Biochemist: The target is a pyridoxamine 5'-phosphate oxidase N-terminal domain-containing protein, with this sequence: MELPELAKTLLAGKNFATIATLMPSGAPQASVIWIDAEGDTIVFNTAEGRIKPNNMRRDARVAITVHNAENPYQQAMIQGHVTEMVHEGAEEHIDAMAKKYMGVDSYPFRQEGEQRVIVRIVADKVGLMDP

The starting design is an 80-residue minibinder: RSEEEEEDMEQARRIRPAVQMQMQELRQVREISGKDSRKRKEKMIKAVEKFLRENPGLPPAARRVLEEFIELLRELIRKQ

Predicted complex (target, then binder):
């Protein structure tokens, strides 16, 4: 679905998001991420060999919350699904995310042998809180 | 404070949460794999050291946050 303008603004800002993915047992697993928007597509970066990419490949359903860091009552609550997980361009993408969130030109925590992954998500339902 | 000192303090404030996120991720790996915890800490130290060498112009407070992270990781390895 298309993203509401508030959701796009929150995703494009320097706000931290929480993503929930599904463990093999079906239990929810939540963690904090850097996030962005590409039009109506939600985007973040991770690395192979971690919980989130394994969960998302097995079950593409995710839930995301993001709130305005300067007004936490301004929020988007998103149910969505992963449409794409790609390695091409992922090194440049995590550098861009590091610039957005940390203000540095390259990602400081890049480990040798680590394979970065761009995750793209489409929203299925969006709730907003905008006091 | 000067404009440069304010920018340094702001960058340090942005870097510190990213360090904290890496610490949480390292803890989760221990729960999955126990055996790789030391190696992952060693790889993280090398990654941050490389970044610091490649970014000699990083302002002092921002640099100190990353240096403190390296020292914390070294201490955790010594306790293993």
């Amino acid at each position: 679905m298309e993203l509401p303008e508030l959701a796009k603004t929150l995703l494009a800002g320097k706000n931290f998001a929480t993503i929930a993915t599904l463990m093999p047992s079906g239990a929810p697993q939540a963690s904090v991420i850097w996030i962005d928007a590409e039009g109506d597509t939600i985007v973040f970066n991770t690395a192979e060999g971690r919980i989130k990419p394994n969960n998302m490949r097995r079950d593409a359903r995710v839930a995301i919350t993001v709130h305005n860091a300067e007004n936490p009552y301004q929020q988007a609550m998103i149910q969505g699904h992963v449409t794409e997980m790609v390695h091409e361009g992922a090194e440049e993408h995590i550098d861009a995310m590091a610039k957005k969130y940390m203000g540095v030109d390259s990602y400081p925590f890049r480990q040798e042998g680590e394979q970065r992954v761009i995750v793209r998500i489409v929203a299925d339902k969006v709730g907003l809180m905008d006091p | 404070r000067s404009e440069e000192e304010e920018e340094d303090m702001e960058q340090a404030r942005r870097i510190r949460p990213a360090v904290q996120m890496q610490m949480q991720e390292l803890r989760q790996v221990r729960e999955i794999s126990g055996k790789d915890s030391r190696k992952r800490k060693e790889k993280m130290i090398k990654a941050v050291e490389k970044f610091l060498r490649e970014n000699p112009g990083l302002p002092p407070a921002a640099r100190r946050v990353l240096e403190e992270f390296i020292e914390l990781l070294r201490e955790l390895i010594r306790k293993q």

How does it sit?

Structural biologist: All structures and binding effects here are computed, not measured. The binder's first helix runs across the target, with Met21 against the target's Phe16, Val32, Ile33 and Trp34. Side chains from all three binder helices gather around Phe109, in a target loop.

Biochemist: Does M21R/F51V reduce how well the binder holds onto the target?

Structural biologist: Yes, the predicted hold is greatly reduced. Binder Met21 had its hydrophobic patch, and Phe51, in the second helix, lay against target Val104 and Pro108. No reliable placement emerges afterward. Burying a charge and shrinking a ring could both hurt. The start remains the working design.

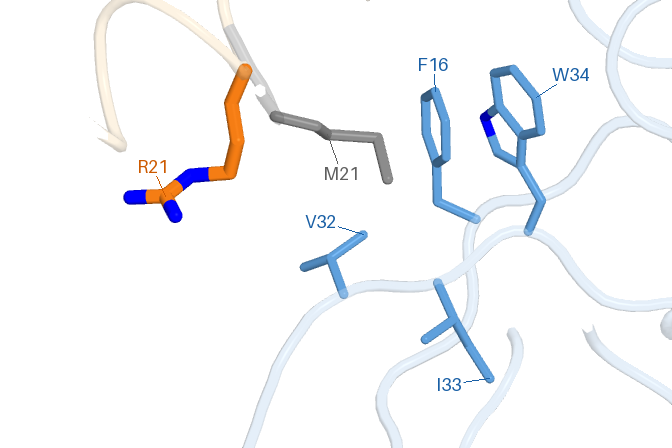
M21R is shown with the old side chain gray, the new one orange, and target Phe16, Val32, Ile33 and Trp34 blue. Here and below, any dashes link polar atoms that lie close in one sampled model; the discussion ignores those that don't recur across predictions.

Biochemist: Does M21L/F51Q/L58F cost us anything in binding?

Structural biologist: Yes, some predicted binding is lost. Binder Leu21 keeps target Phe16 and Val32 but misses Ile33 and Trp34. Gln51 trades target Val104 for a hydrogen bond to Ser106, while Phe58, in a binder loop, meets both. The binder also shifts, so leucine's shorter reach is only one possible cause.

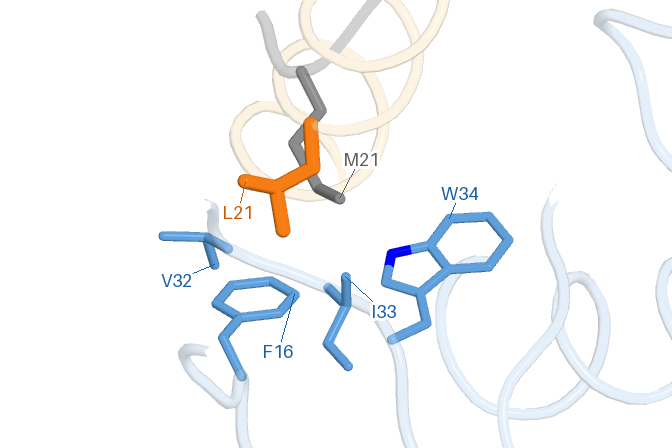
M21L is shown beside target Phe16, Val32, Ile33 and Trp34.

Biochemist: Does R14V/M21V reduce the binder's affinity?

Structural biologist: Yes, predicted affinity decreases. In the first helix, Arg14 hydrogen-bonded to the backbone of target Lys99, Lys100 and Tyr101. Valine's side chain cannot do that, and keeps only the contact with target Met102. Binder Val21 merely grazes target Val32, so either shortening could matter.

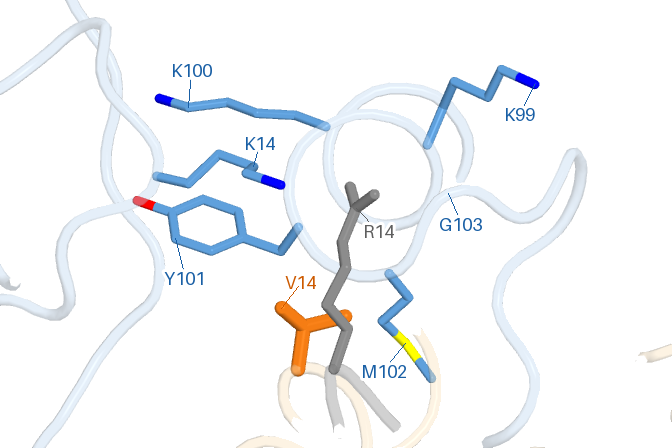
R14V is shown with target Lys14 and Lys99 through Gly103.

Biochemist: Does R40F loosen the hold?

Structural biologist: Yes, the modelled hold is reduced. Arg40, in the second helix, brushed target Gly49 and Gln111, whereas phenylalanine finds no lasting partner. The binder moves and its Gln11 and Arg14 lose hydrogen bonds to the target backbone, which may explain the decline.

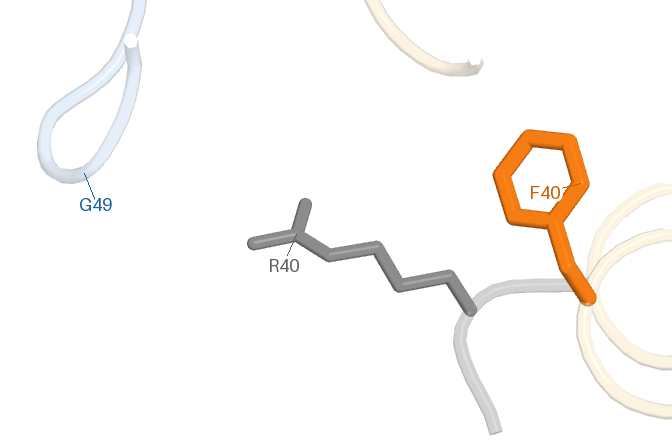
R40F is shown near target Gly49.

Biochemist: Does Q22W/F69M cost us any binding?

Structural biologist: Yes, much of the predicted binding is lost. Both positions, in the first and third helices, still touch target Phe109, but the hydrogen bond from binder Gln22 to target Tyr107 disappears. That is a plausible cause, though this pair cannot isolate it.

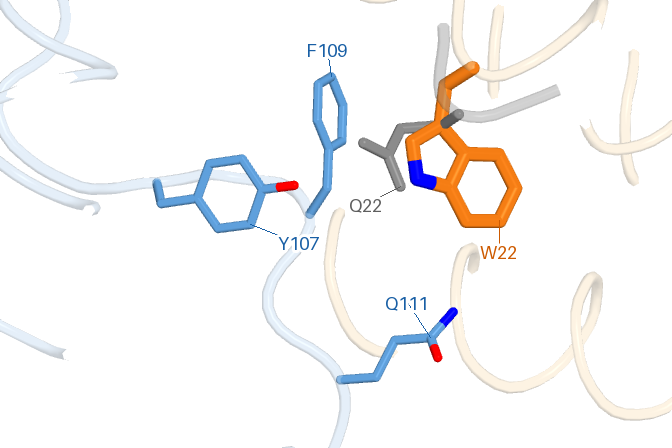
Q22W is shown with target Tyr107, Phe109 and Gln111.

Biochemist: Does A18I/K43H lower affinity?

Structural biologist: Yes, computed affinity falls. Ala18, in the first helix, sat against target Met102 and Phe109, and isoleucine also reaches Phe16, Trp34 and Tyr101. However, binder Arg14 and Val19 lose contacts, and His43 only skims target Gln111, where lysine rested. Extra bulk at position 18 may displace its neighbours.

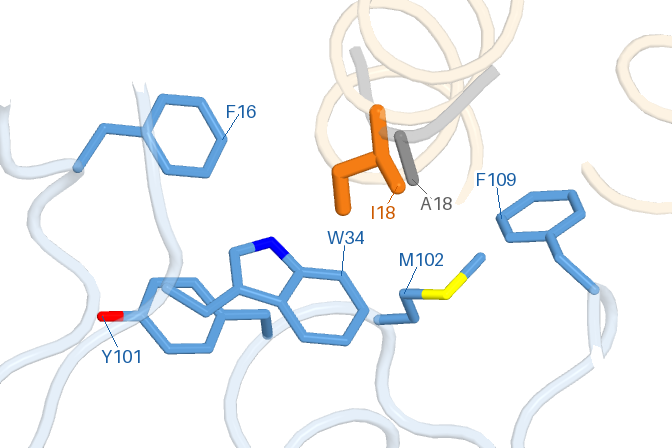
A18I is shown among target Phe16, Trp34, Tyr101, Met102 and Phe109.

Biochemist: Does I32V/S33D/R40F weaken the hold?

Structural biologist: No, the predicted hold becomes firmer, and this becomes the working design. Binder Val32 touches target Ile51 as isoleucine did, and loop position 33 still has no stable partner. Phe40 now lies against target Gln111 and hydrogen-bonds to it through its own backbone. Since R40F alone was unfavorable, the accompanying replacements may help the ring settle.

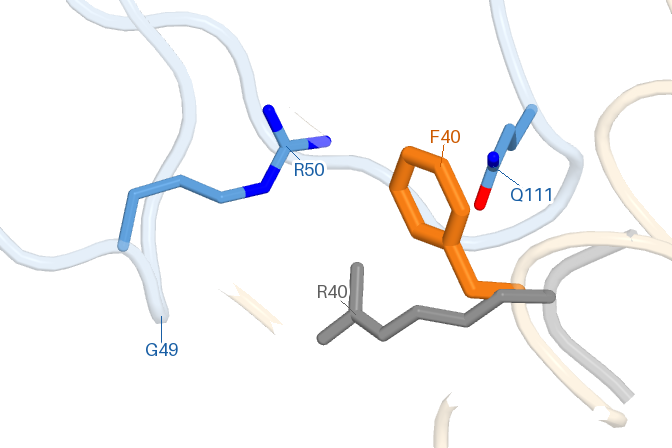
R40F is shown with target Gly49, Arg50 and Gln111.

Biochemist: Is there a binding cost to A18R/Q22Y?

Structural biologist: Yes, a large loss is predicted. Binder Tyr22 retains the hydrogen bond to target Tyr107, so that bond alone is not enough. Arg18 gives up target Met102, and binder Met21 loses target Ile33 and Trp34. The larger side chains probably crowd this face of the helix.

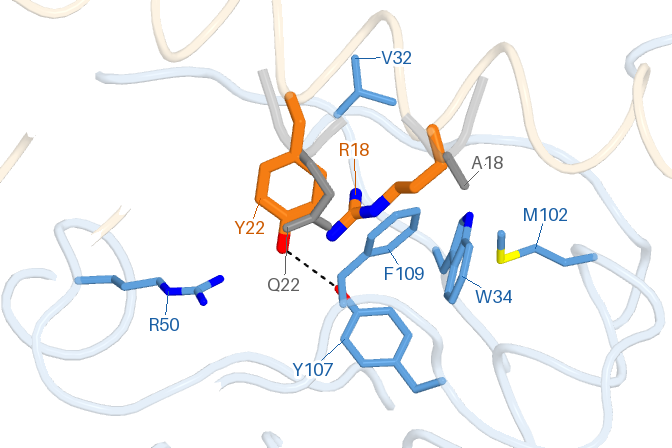
A18R/Q22Y is shown with target Trp34, Met102, Tyr107 and Phe109.

Biochemist: Does V48L/F69Y reduce affinity?

Structural biologist: Yes, predicted affinity drops sharply. Both original residues touched target Phe109. Leu48, in the second helix, keeps it and adds target Pro108, but Tyr69 loses steady contact and the binder shifts. The pocket around the target's ring may tolerate added bulk or a hydroxyl poorly.

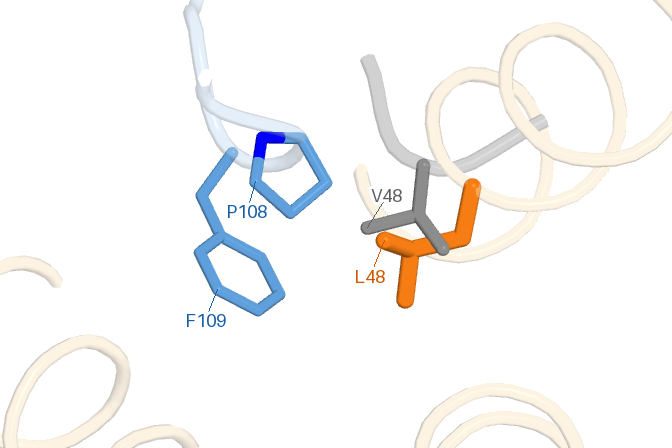
V48L is shown beside target Pro108 and Phe109.

Biochemist: Does A18V/E31V reduce how well the binder holds on?

Structural biologist: Yes, the computed hold is reduced. Binder Val18 keeps alanine's partners, but nearby Pro17 loses target Phe16 and Met21 loses target Ile33. Farther along the first helix, Val31 drops glutamate's contact with target Ile51. Either replacement could be responsible.

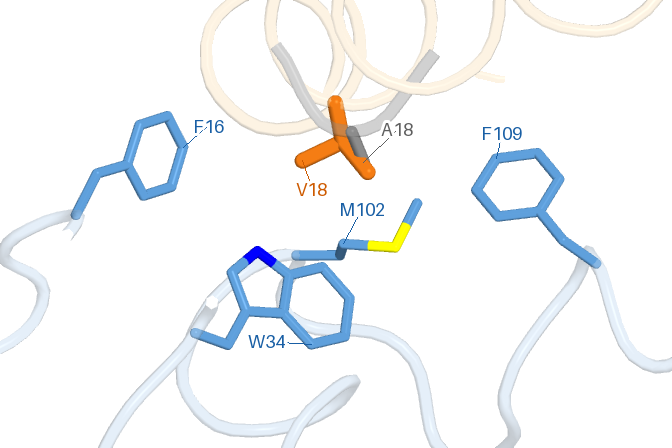
A18V is shown with target Phe16, Trp34, Met102 and Phe109.

Biochemist: Does Q22W by itself cost us binding?

Structural biologist: Yes, the predicted loss is large. Tryptophan stays against target Phe109 but forfeits the hydrogen bond to Tyr107, and binder Ala18 and Ala47 lose touch with that same Phe109. Glutamine seems to suit the site by offering a polar group on a slim side chain.

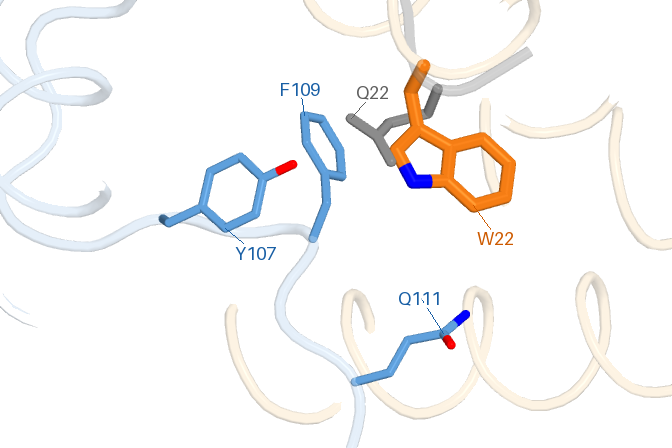
Q22W is shown near target Tyr107, Phe109 and Gln111.

Biochemist: Does M21W/Q24W lower affinity?

Structural biologist: Yes, modelled affinity falls steeply. Binder Trp21 reaches the same residues as methionine. Gln24, a turn along the helix, touched target Ser31 and hydrogen-bonded to the backbone of target Val32, and Trp24 does neither. Binder Gln11, Arg14 and Pro17 also lose contacts, suggesting that the rings disturb the helix's seating.

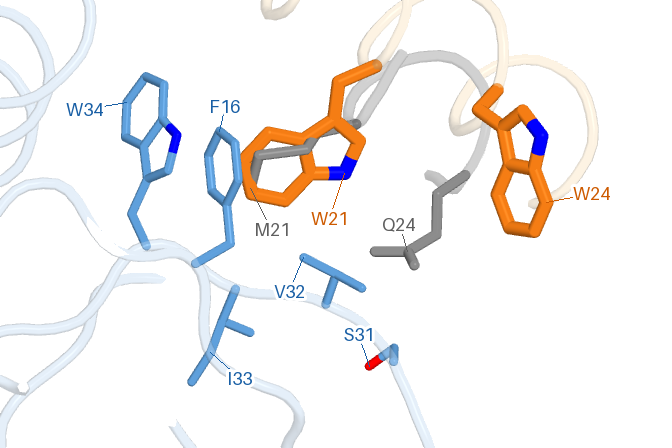
M21W/Q24W is shown with target Phe16 and Ser31 through Trp34.

Biochemist: Does F51W loosen the hold?

Structural biologist: No, the predicted hold becomes firmer, and the working design takes on Trp51. It preserves phenylalanine's contacts with target Val104 and Pro108 and adds hydrogen bonding to Ser106, including its backbone. The indole probably suits this loop because it combines a broad nonpolar face with a hydrogen-bond donor.

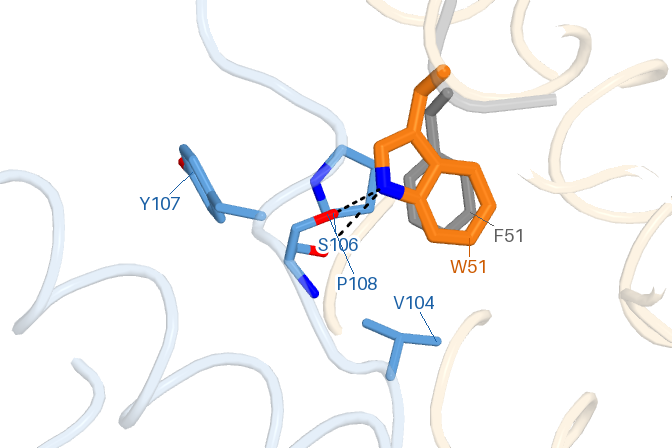
F51W is shown with target Val104, Ser106, Tyr107 and Pro108.

Biochemist: Does Q22V/L58T cost anything in binding?

Structural biologist: Yes, binding is predicted to weaken. Binder Thr58 only brushes target Val104, as leucine did. Val22 keeps target Phe109 but cannot hydrogen-bond to Tyr107. The binder shifts, and its Arg14 exchanges backbone hydrogen bonds for a salt bridge with target Glu70. Glutamine may help keep the helix in register.

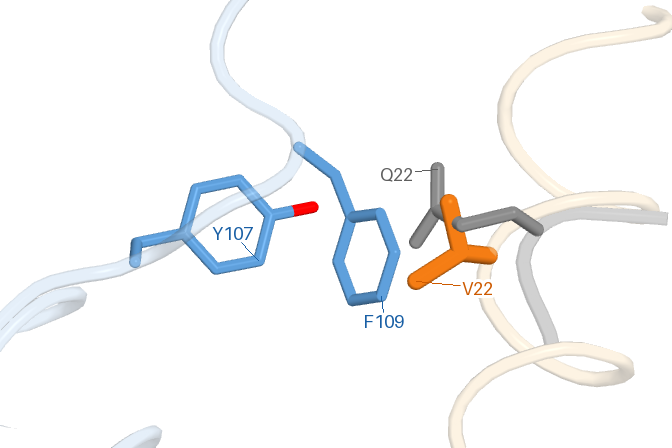
Q22V is shown beside target Tyr107 and Phe109.

Biochemist: Does D36K/K41M reduce affinity?

Structural biologist: No, predicted affinity increases, and both replacements join the working design. Neither second-helix position makes lasting contact with the target before or after. Binder Gln24 gains a packing contact with target Val32, but the contacts do not really explain the improvement.

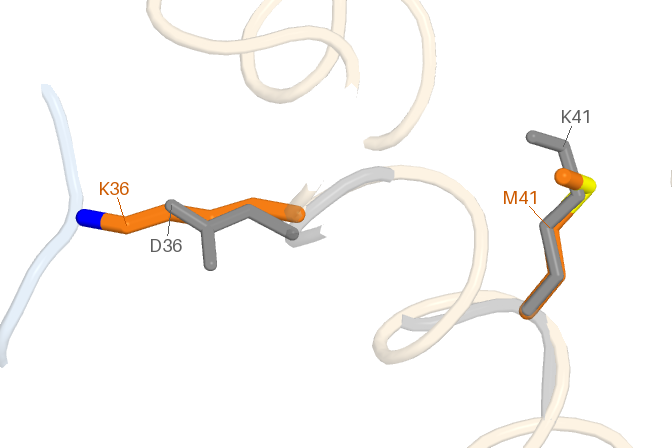
D36K/K41M is shown with no target residue close enough to draw.

Biochemist: Does A18R by itself weaken the hold?

Structural biologist: Yes, the expected hold is reduced. Arginine keeps alanine's partners and adds a hydrogen bond to target Tyr107, but brings its positive charge near target Arg116. Binder Met21 also loses target Phe16. Repulsion and crowding may outweigh the new bond.

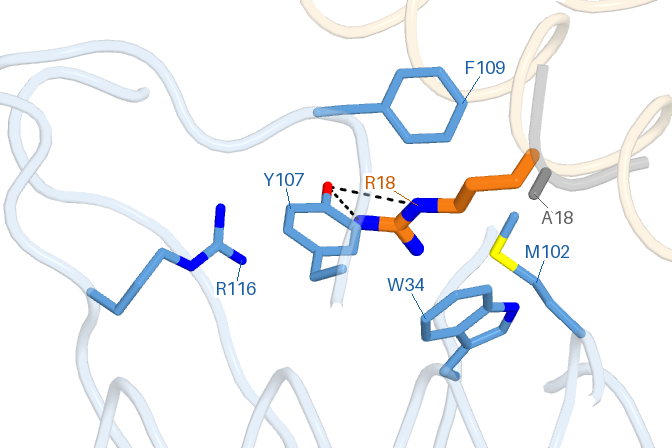
A18R is shown with target Trp34, Met102, Tyr107, Phe109 and Arg116.

Biochemist: Which design comes out best overall?

Structural biologist: The one carrying I32V/S33D/D36K/R40F/K41M/F51W, which is predicted to bind far better than the start, with a confidently modelled interface. Its sequence is: RSEEEEEDMEQARRIRPAVQMQMQELRQVREVDGKKSRKFMEKMIKAVEKWLRENPGLPPAARRVLEEFIELLRELIRKQ

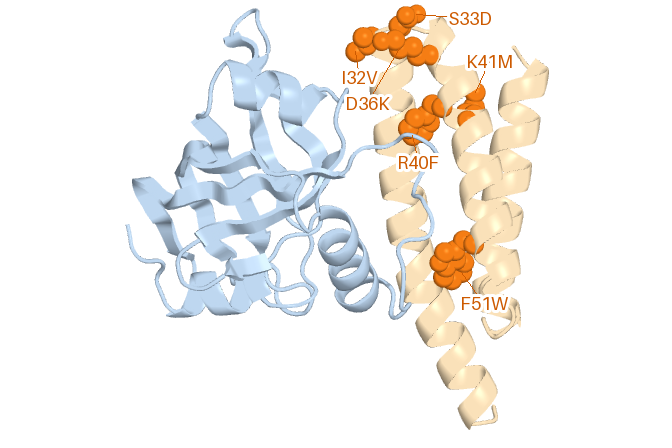
The whole final complex is shown with the target pale blue, the binder pale orange, and side chains that differ from the start as orange spheres.

Biochemist: So what does this target want from a binder?

Structural biologist: The predictions favor a snug, largely hydrophobic pocket for target Phe109, built from binder Ala18, Val19, Gln22, Met44, Val48, Leu66 and Phe69. Along the first helix they favor a small residue at 18, flexible methionine at 21 for the patch around target Phe16 and Trp34, and glutamine at 22 for target Tyr107. Binder Gln11, Arg14 and Gln24 supply hydrogen bonds to the target backbone, and Glu25 pairs with target Arg50.

On the second helix, they favor tryptophan at 51 beside target Ser106. Phe40 is favored only in company with I32V/S33D, and D36K/K41M helps as a pair without direct contact. The predictions argue against tryptophan at 22 and arginine at 18. Less certainly, because those replacements came in combinations, they also discourage other bulk at 18, replacing Met21, removing the side chains that bond to the target backbone, and enlarging the residues that line the pocket for target Phe109.